The target was a DUF7673 domain-containing protein from Pseudomonadales.

Target sequence: MKTQTLTREEFIAQFIAKQEQERANCADMRKDPQACATVLWKLACGDTSGGRAASALLLSLWNNHFAANMRDVMGNLDIKHTEAVLGLLEHMGGGCWLERYLTQDQIVRVIDQWGEFHEVRRVRA

Starting binder sequence: LREELEEEMEEFFDRMFDAFNALLAASAESEEEEEDEEEREEEVMDHLLNTGYIGMKRLIWRVLSQ

Here is the predicted structure of the unmutated complex.
């Protein structure tokens, strides 16, 4: 077999175009912080590196007992969940925090699975 | 830094293109090349999309953090 299905340039163009289509498909979710929180919560319930990343973000937004390294978070999320983080963060602060979008039961579930990984170290010496 | 990022991105896309072609070739050897080839190509591309997106972000973060 000599003929490739795509040339290198066609592959690159198609790869980039698919990324942009995926971002566009997230537009309605991105404008809805409840949807963003729910999407991230579902990922955080999973036992994957994306789940660990999503849990770090969610717990840090919920309580300052937890911290997230944003390089680690963003480096482990696909396009959809990256957009969910951006949409959620756009609405954080000024008296509007994560508890508006997730119940205590949802947060407890994430803490039970991931909380130990994201606790702020007690450097309070 | 700008030239370093461009070089790293070219190498990244070379690796992604090689992986794409290798996965397609492996798939073709395990099946007859018939009506499902387009579906197979889409599956391989979708697999690479998620892995490649994450890899691309990590590359950019690494270069920019130097």
């Amino acid at each position: 077999m000599k003929t490739q299905t795509l040339t290198r340039e066609e592959f690159i163009a198609q790869f980039i175009a698919k990324q942009e289509q995926e971002r566009a498909n997230c537009a309605d979710m991105r404008k809805d912080p409840q949807a963003c929180a729910t999407v991230l919560w579902k990922l955080a319930c999973g036992d994957t590196s994306g789940g660990r990343a999503a849990s770090a973000l969610l717990l840090s937004l919920w309580n300052n007992h937890f911290a997230a390294n944003m390089r680690d978070v963003m480096g482990n999320l696909d396009i959809k969940h990256t957009e969910a983080v951006l949409g959620l963060l756009e609405h954080m602060g000024g008296g509007c925090w994560l508890e508006r979008y997730l119940t205590q039961d949802q947060i407890v579930r994430v803490i039970d699975q991931w909380g130990e990984f994201h606790e702020v170290r007690r450097v309070r010496a | 830094l700008r030239e370093e990022l461009e070089e790293e991105m070219e190498e990244f896309f070379d690796r992604m293109f090689d992986a794409f072609n290798a996965l397609l070739a492996a798939s073709a050897e395990s099946e007859e090349e018939e009506e499902d080839e387009e579906e197979r190509e889409e599956e391989v591309m979708d697999h690479l999309l998620n892995t490649g997106y994450i890899g691309m972000k990590r590359l950019i973060w690494r270069v920019l953090s130097q």

Nothing here was measured: the structures and their effects on binding are computed, and are at best plausible estimates.

The first variant made the substitutions N21Q in the binder's helix 1 and E37L and E43R in helix 2, where none of the original residues had a steady target contact. Predicted affinity increased, and this became the working design. Gln21 hydrogen-bonded to target Gln4, Leu37 lay against target Thr3, Gln4 and Thr5, and Arg43 stayed free. Binder Glu41 also gained hydrogen bonds to the target backbone at Thr5 and Leu6, so engaging this loop probably helped.

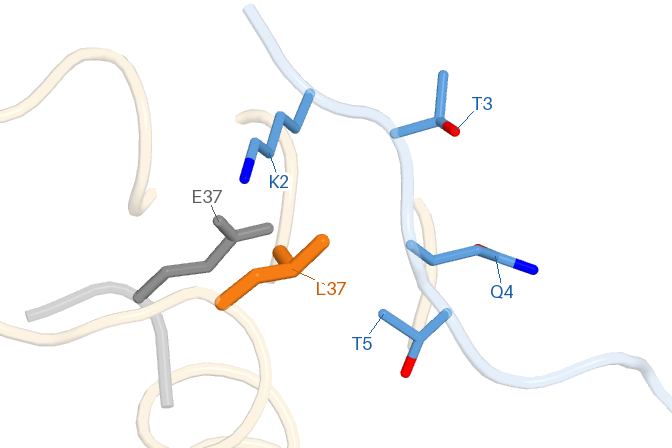
E37L beside target Lys2 to Thr5, with the old side chain gray, the new one orange and target residues blue. Each close-up shows one of several predicted models, with close polar atoms joined by dashes; the description keeps to bonds found in a majority of the models.

Next came L49I and W61F in helix 2, where Leu49 had touched target Lys18, Gln19, Glu22 and Ile79, and Trp61 target Arg71, Met74 and Gly75. The modelled interface improved, and both were kept. Phe61 retained the same partners, while Ile49 reached target Phe15 and binder Asn50 bonded to the backbone of target Ile79. The helix may have seated better, though neither substitution was tested alone.

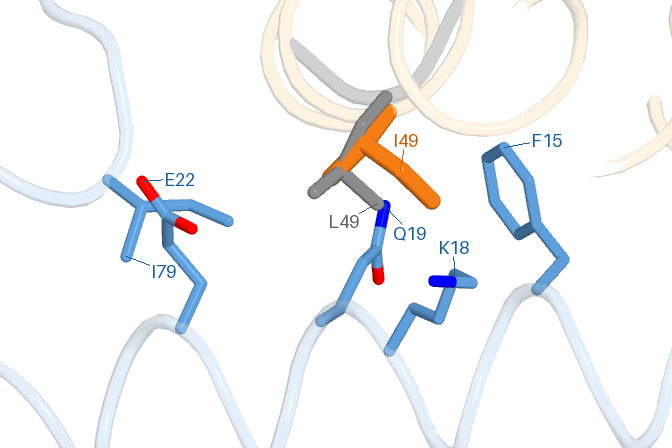
L49I among target Phe15, Lys18, Gln19, Glu22 and Ile79.

F17L, E42Q and R62Y altered a ring lying on target Thr7, Arg8 and Phe11, a glutamate paired with target Lys18, and an unengaged arginine. Predicted affinity was lower, so the working design stood. Leu17 lost Thr7, Gln42 traded the salt bridge for hydrogen bonds, and Tyr62 only grazed target Arg71. Reduced packing at position 17 was one plausible cost.

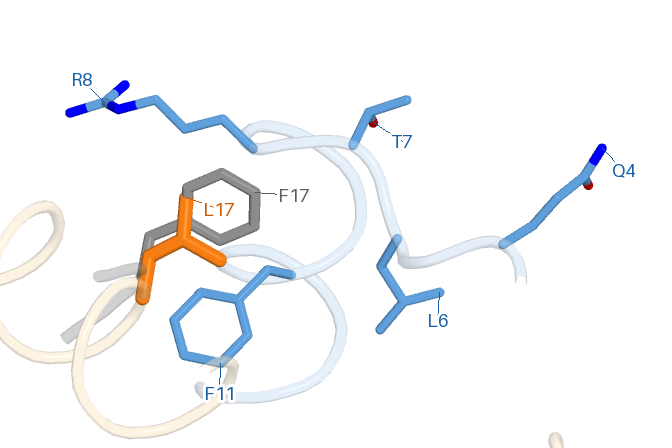
F17L with target Thr7, Arg8 and Phe11.

E42S replaced the same glutamate, alongside M45I at a helix 2 methionine contacting target Phe11, Gln14, Phe15 and Lys18. The pair was computed to be favorable and was carried forward. Ser42 hydrogen-bonded to Lys18, and Ile45 kept the methionine's partners. The stiffer, branched side chain may have suited this aromatic patch, and the salt bridge from position 42 appeared dispensable.

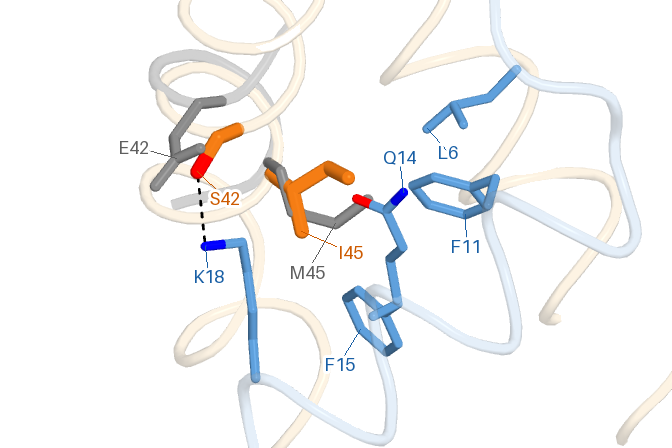
M45I and E42S facing target Phe11, Gln14, Phe15 and Lys18.

In helix 1, F13M and F20M replaced rings resting, respectively, on target Ile12, Phe15 and Ile16 and on target Leu6 and Phe11. Predicted affinity decreased sharply. Met13 lost Ile16 and Met20 lost Leu6, suggesting that flexible chains covered this hydrophobic surface less well than broad rings.

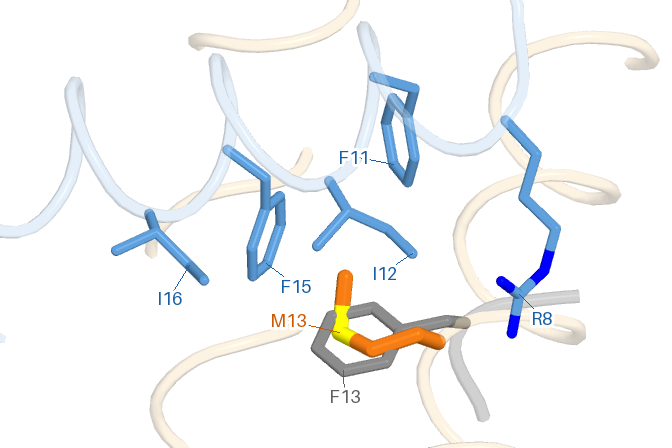
F13M near target Ile12, Phe15 and Ile16.

F17E, D36L and I54V changed the ring over target Thr7, Arg8 and Phe11, a free loop aspartate, and an isoleucine against target Leu77 and Asp78. This variant was expected to be a much weaker binder. It could not be placed reliably on the target, so its contacts were unknown, but forcing a carboxylate against Phe11 was a likely liability.

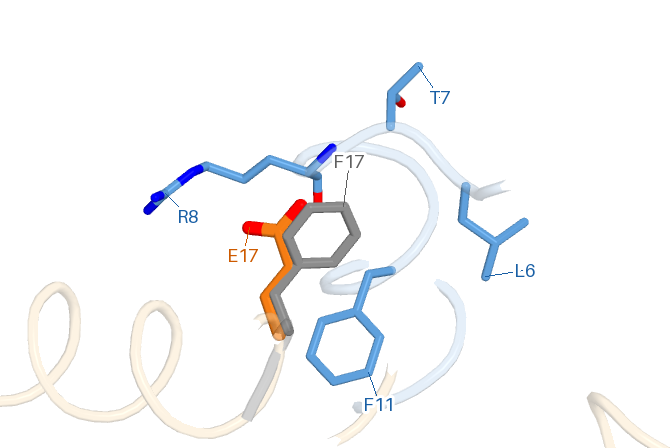
F17E with target Leu6, Thr7, Arg8 and Phe11.

Another variant combined E10Q, I54L and F61Y. Glu10 had formed a salt bridge with target Arg8, Ile54 had touched target Leu77 and Asp78, and Phe61 target Arg71, Met74 and Gly75. The modelled interface deteriorated. Gln10 kept hydrogen bonds without the charge pairing, Leu54 added target Asn76, and Tyr61 gained a backbone hydrogen bond to Arg71 but left Met74. Losing that nonpolar contact may have contributed.

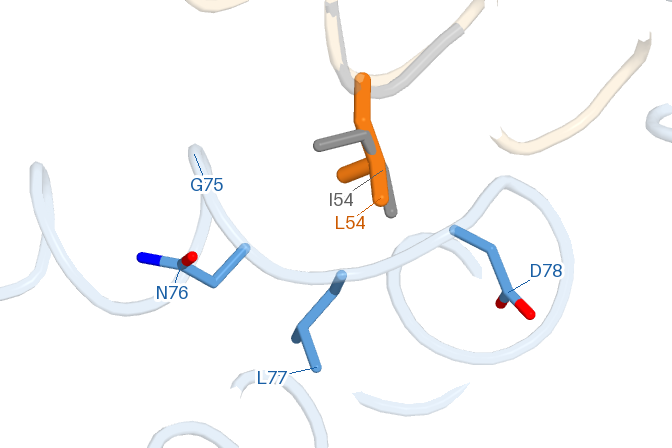
I54L beside target Gly75 to Asp78.

D36M and I54R revisited the free loop position and the isoleucine on target Leu77 and Asp78. Predicted affinity was essentially unchanged, and neither was adopted. Met36 found no partner, while Arg54 lay along target Asn76 and Leu77 and paired with Asp78. That salt bridge perhaps offset packing lost elsewhere, including binder Phe20 on target Leu6.

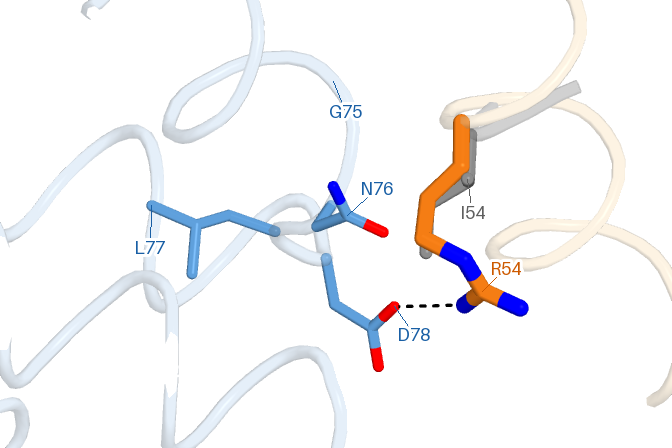
I54R with target Asn76, Leu77 and Asp78.

F20Y, E41R and L48K followed. Phe20 had covered target Leu6 and Phe11, Glu41 had bonded to the Leu6 backbone, and Leu48 had just brushed target Phe15. The combination was computed to be strongly unfavorable. Tyr20 kept its packing and added a hydrogen bond, but Arg41 left Leu6 for the backbone of target Gln4, and Lys48 put a charge near Phe15. Either new cation could have been responsible.

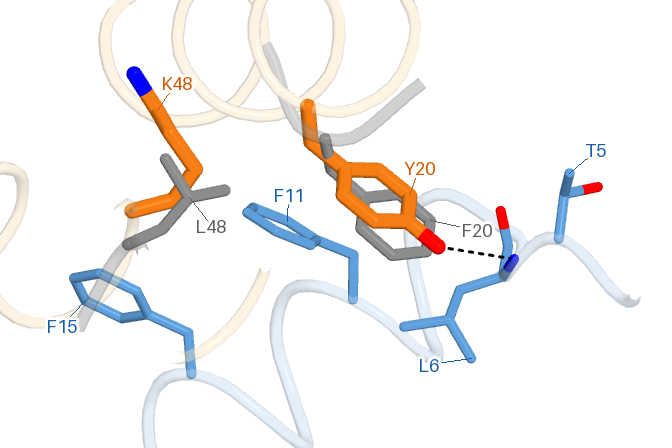
F20Y and L48K with target Thr5, Leu6, Phe11 and Phe15.

In helix 2, E38I and M56R replaced an unengaged glutamate and a methionine in marginal contact with target Phe15 and Gln19. Predicted affinity was far lower. Ile38 reached target Lys2, Arg56 had no steady partner, and binder Arg58 stopped packing against target Gly75. These small changes did not explain so large an effect.

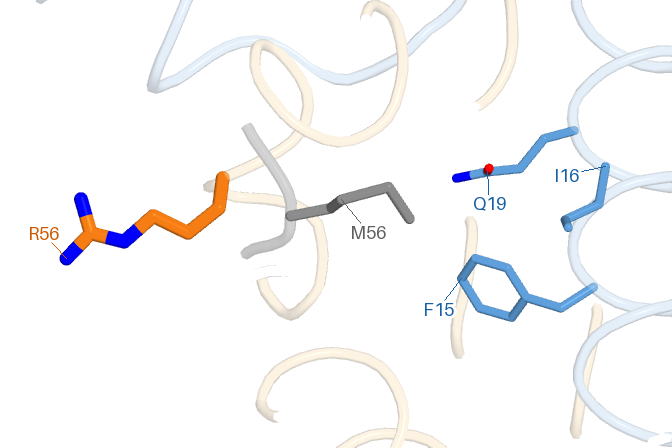
M56R near target Phe15, Ile16 and Gln19.

F13Y and M16I altered helix 1 residues touching target Ile12, Phe15 and Ile16, and target Phe11 and Phe15, respectively. The variant was expected to be a stronger binder and became the working design. Tyr13 held Ile12 and Phe15 but lost target Ile16, while the binder's new Ile16 kept both phenylalanines. Retaining a ring beside a stiffer neighbor may have improved the fit, although the contacts offered no clear explanation.

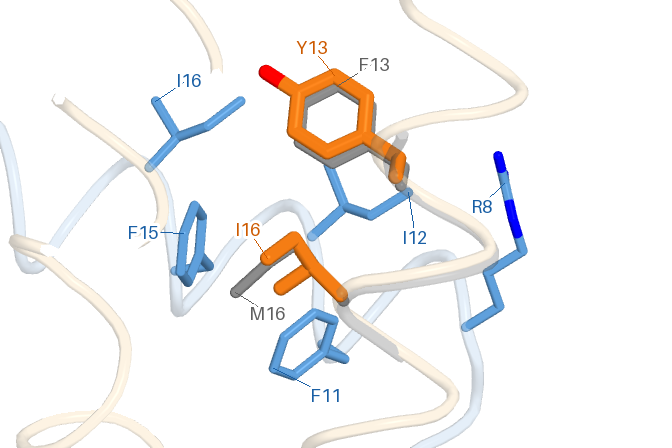
F13Y and M16I facing target Phe11, Ile12, Phe15 and Ile16.

E31G, in the binder's loop, and L59I, in helix 2, involved residues without lasting target contacts. The modelled interface deteriorated severely. Neither new residue engaged the target, yet binder Tyr13 and Arg58 lost their packing on target Phe15 and Gly75, respectively. An indirect effect on the binder's fold was possible.

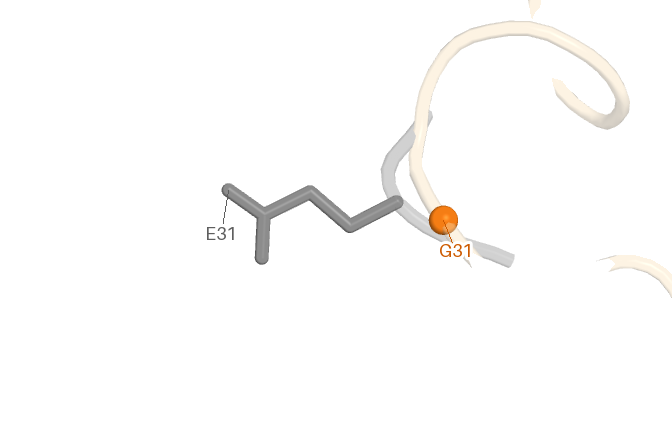
E31G, with no target residue close enough to be drawn.

D18E changed an unengaged helix 1 aspartate, and E41N a glutamate that now paired with target Lys2 as well as bonding to the Leu6 backbone. Predicted affinity decreased. Glu18 remained free, while Asn41 still touched Leu6 but lost both polar interactions, probably because it was shorter and uncharged.

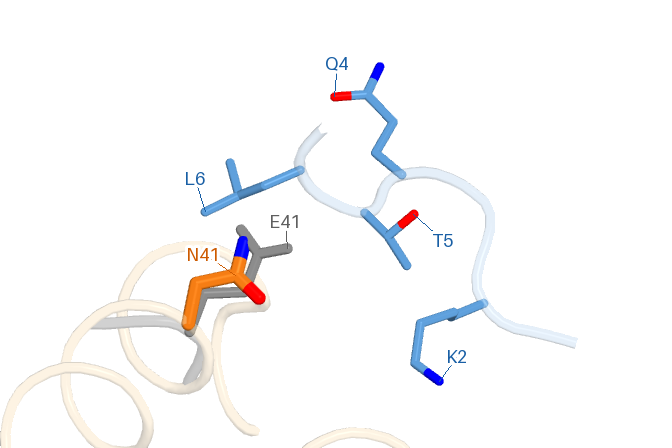
E41N beside target Lys2, Gln4, Thr5 and Leu6.

E10S, D14E and D46R involved the binder's salt bridges from Glu10 and Asp14 to target Arg8 and from Asp46 to target Lys18. Together they were computed to be unfavorable. Glu14 kept its bridge, but Ser10 and Arg46 had no steady contacts, and binder Ser42 released Lys18. Repulsion between Arg46 and that lysine was a plausible cause.

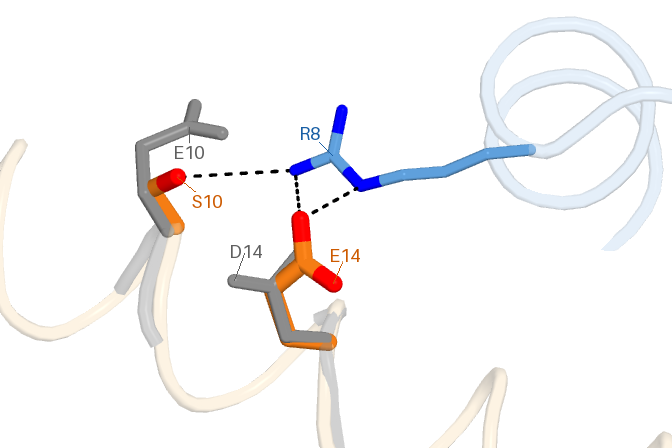
D14E and E10S with target Arg8.

E10S was then paired with D36T, again replacing a partner of target Arg8, along with the free loop aspartate. Predicted affinity stayed about level, and the working design was retained. Here Ser10 hydrogen-bonded to Arg8, and Thr36 stayed clear of the target. The Glu10 charge thus seemed dispensable, which pointed to the other substitutions, or their combination with E10S, in the preceding variant.

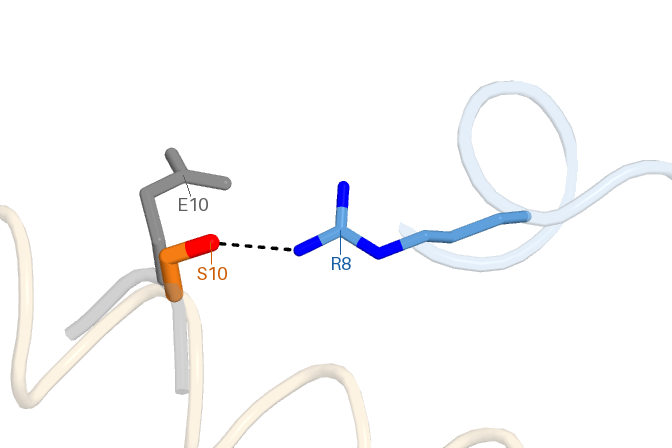
E10S next to target Arg8.

D46Y and F61E replaced the aspartate paired with target Lys18 and the ring over target Arg71, Met74 and Gly75. A large decrease in predicted affinity followed. Tyr46 merely skimmed target Glu22, and Glu61 formed a salt bridge with Arg71 but gave up the ring's packing. The new charge pair apparently could not cover the combined losses.

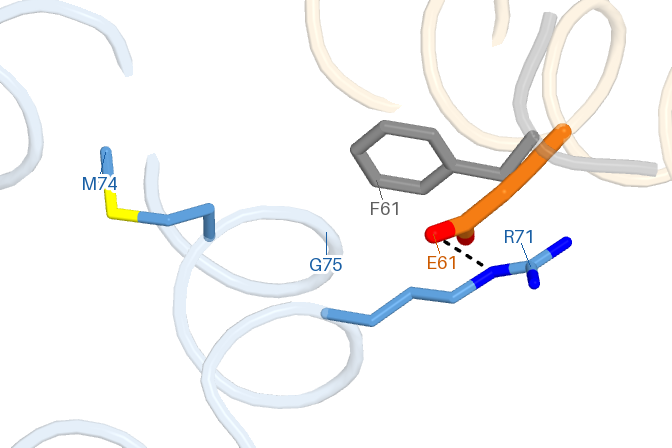
F61E with target Arg71, Met74 and Gly75.

L24I and E41R changed a helix 1 leucine resting on target Thr5 and the glutamate holding target Lys2 and Leu6. The result was expected to be a far weaker binder. Ile24 lost its contact, Arg41 kept only packing on Leu6, and binder Leu37 parted from Lys2 and Thr5. Every variant replacing Glu41 had lower predicted affinity, suggesting that it anchored this target loop, although it was never changed alone.

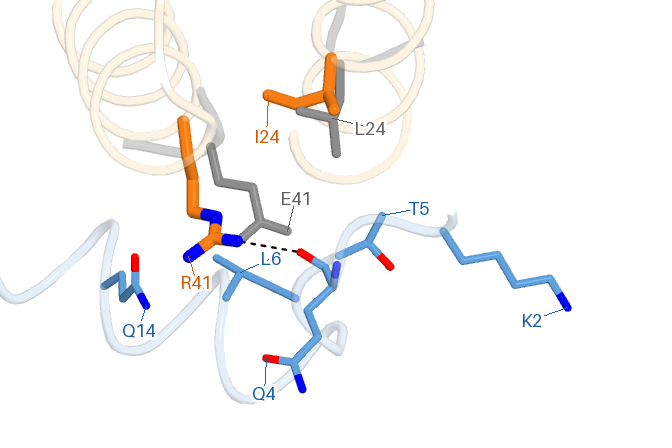
E41R and L24I near target Lys2, Gln4, Thr5 and Leu6.

The best design carried F13Y, M16I, N21Q, E37L, E42S, E43R, M45I, L49I and W61F, and its predicted affinity was far higher than at the start, with a confidently modelled interface.

Final binder sequence: LREELEEEMEEFYDRIFDAFQALLAASAESEEEEEDLEERESRVIDHLINTGYIGMKRLIFRVLSQ

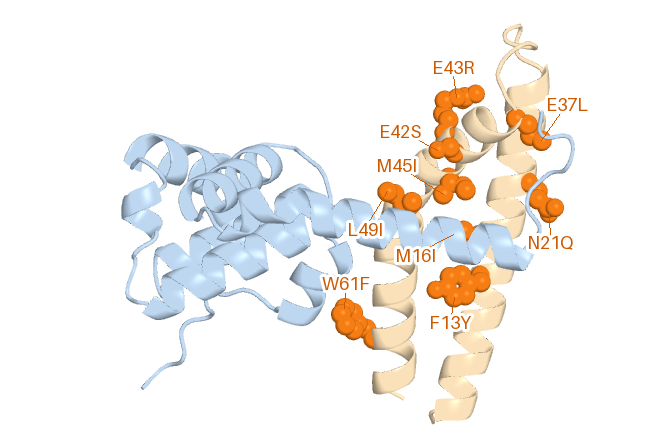
The final complex, with the target pale blue, the binder pale orange and side chains that differ from the start as orange spheres.

The predictions favored a hydrophobic center over target Leu6, Phe11, Ile12 and Phe15, made of aromatic rings at binder positions 13, 17 and 20 and isoleucines at 16, 45 and 49. Around it they favored acids facing the target's basic residues: Asp14 at Arg8, Asp46 at Lys18, and Glu41 at Lys2 and the Leu6 backbone, with binder Leu24 and Leu37 against that same loop. Across the target's stretch from Arg71 to Thr82, binder Tyr53, Ile54 and Phe61 supplied packing, and Asn50, Lys57, Arg58 and Ser65 supplied hydrogen bonds, though of these only positions 54 and 61 were varied.

Serine at binder positions 10 and 42 and arginine at 54 appeared tolerated. The predictions disfavored variants that removed the central rings, replaced Glu41 or Asp46, made position 61 more polar, put positive charge at 48 or 56, or combined a loop glycine at 31 with isoleucine at 59. Because substitutions always came in groups, each single-position preference remained an inference.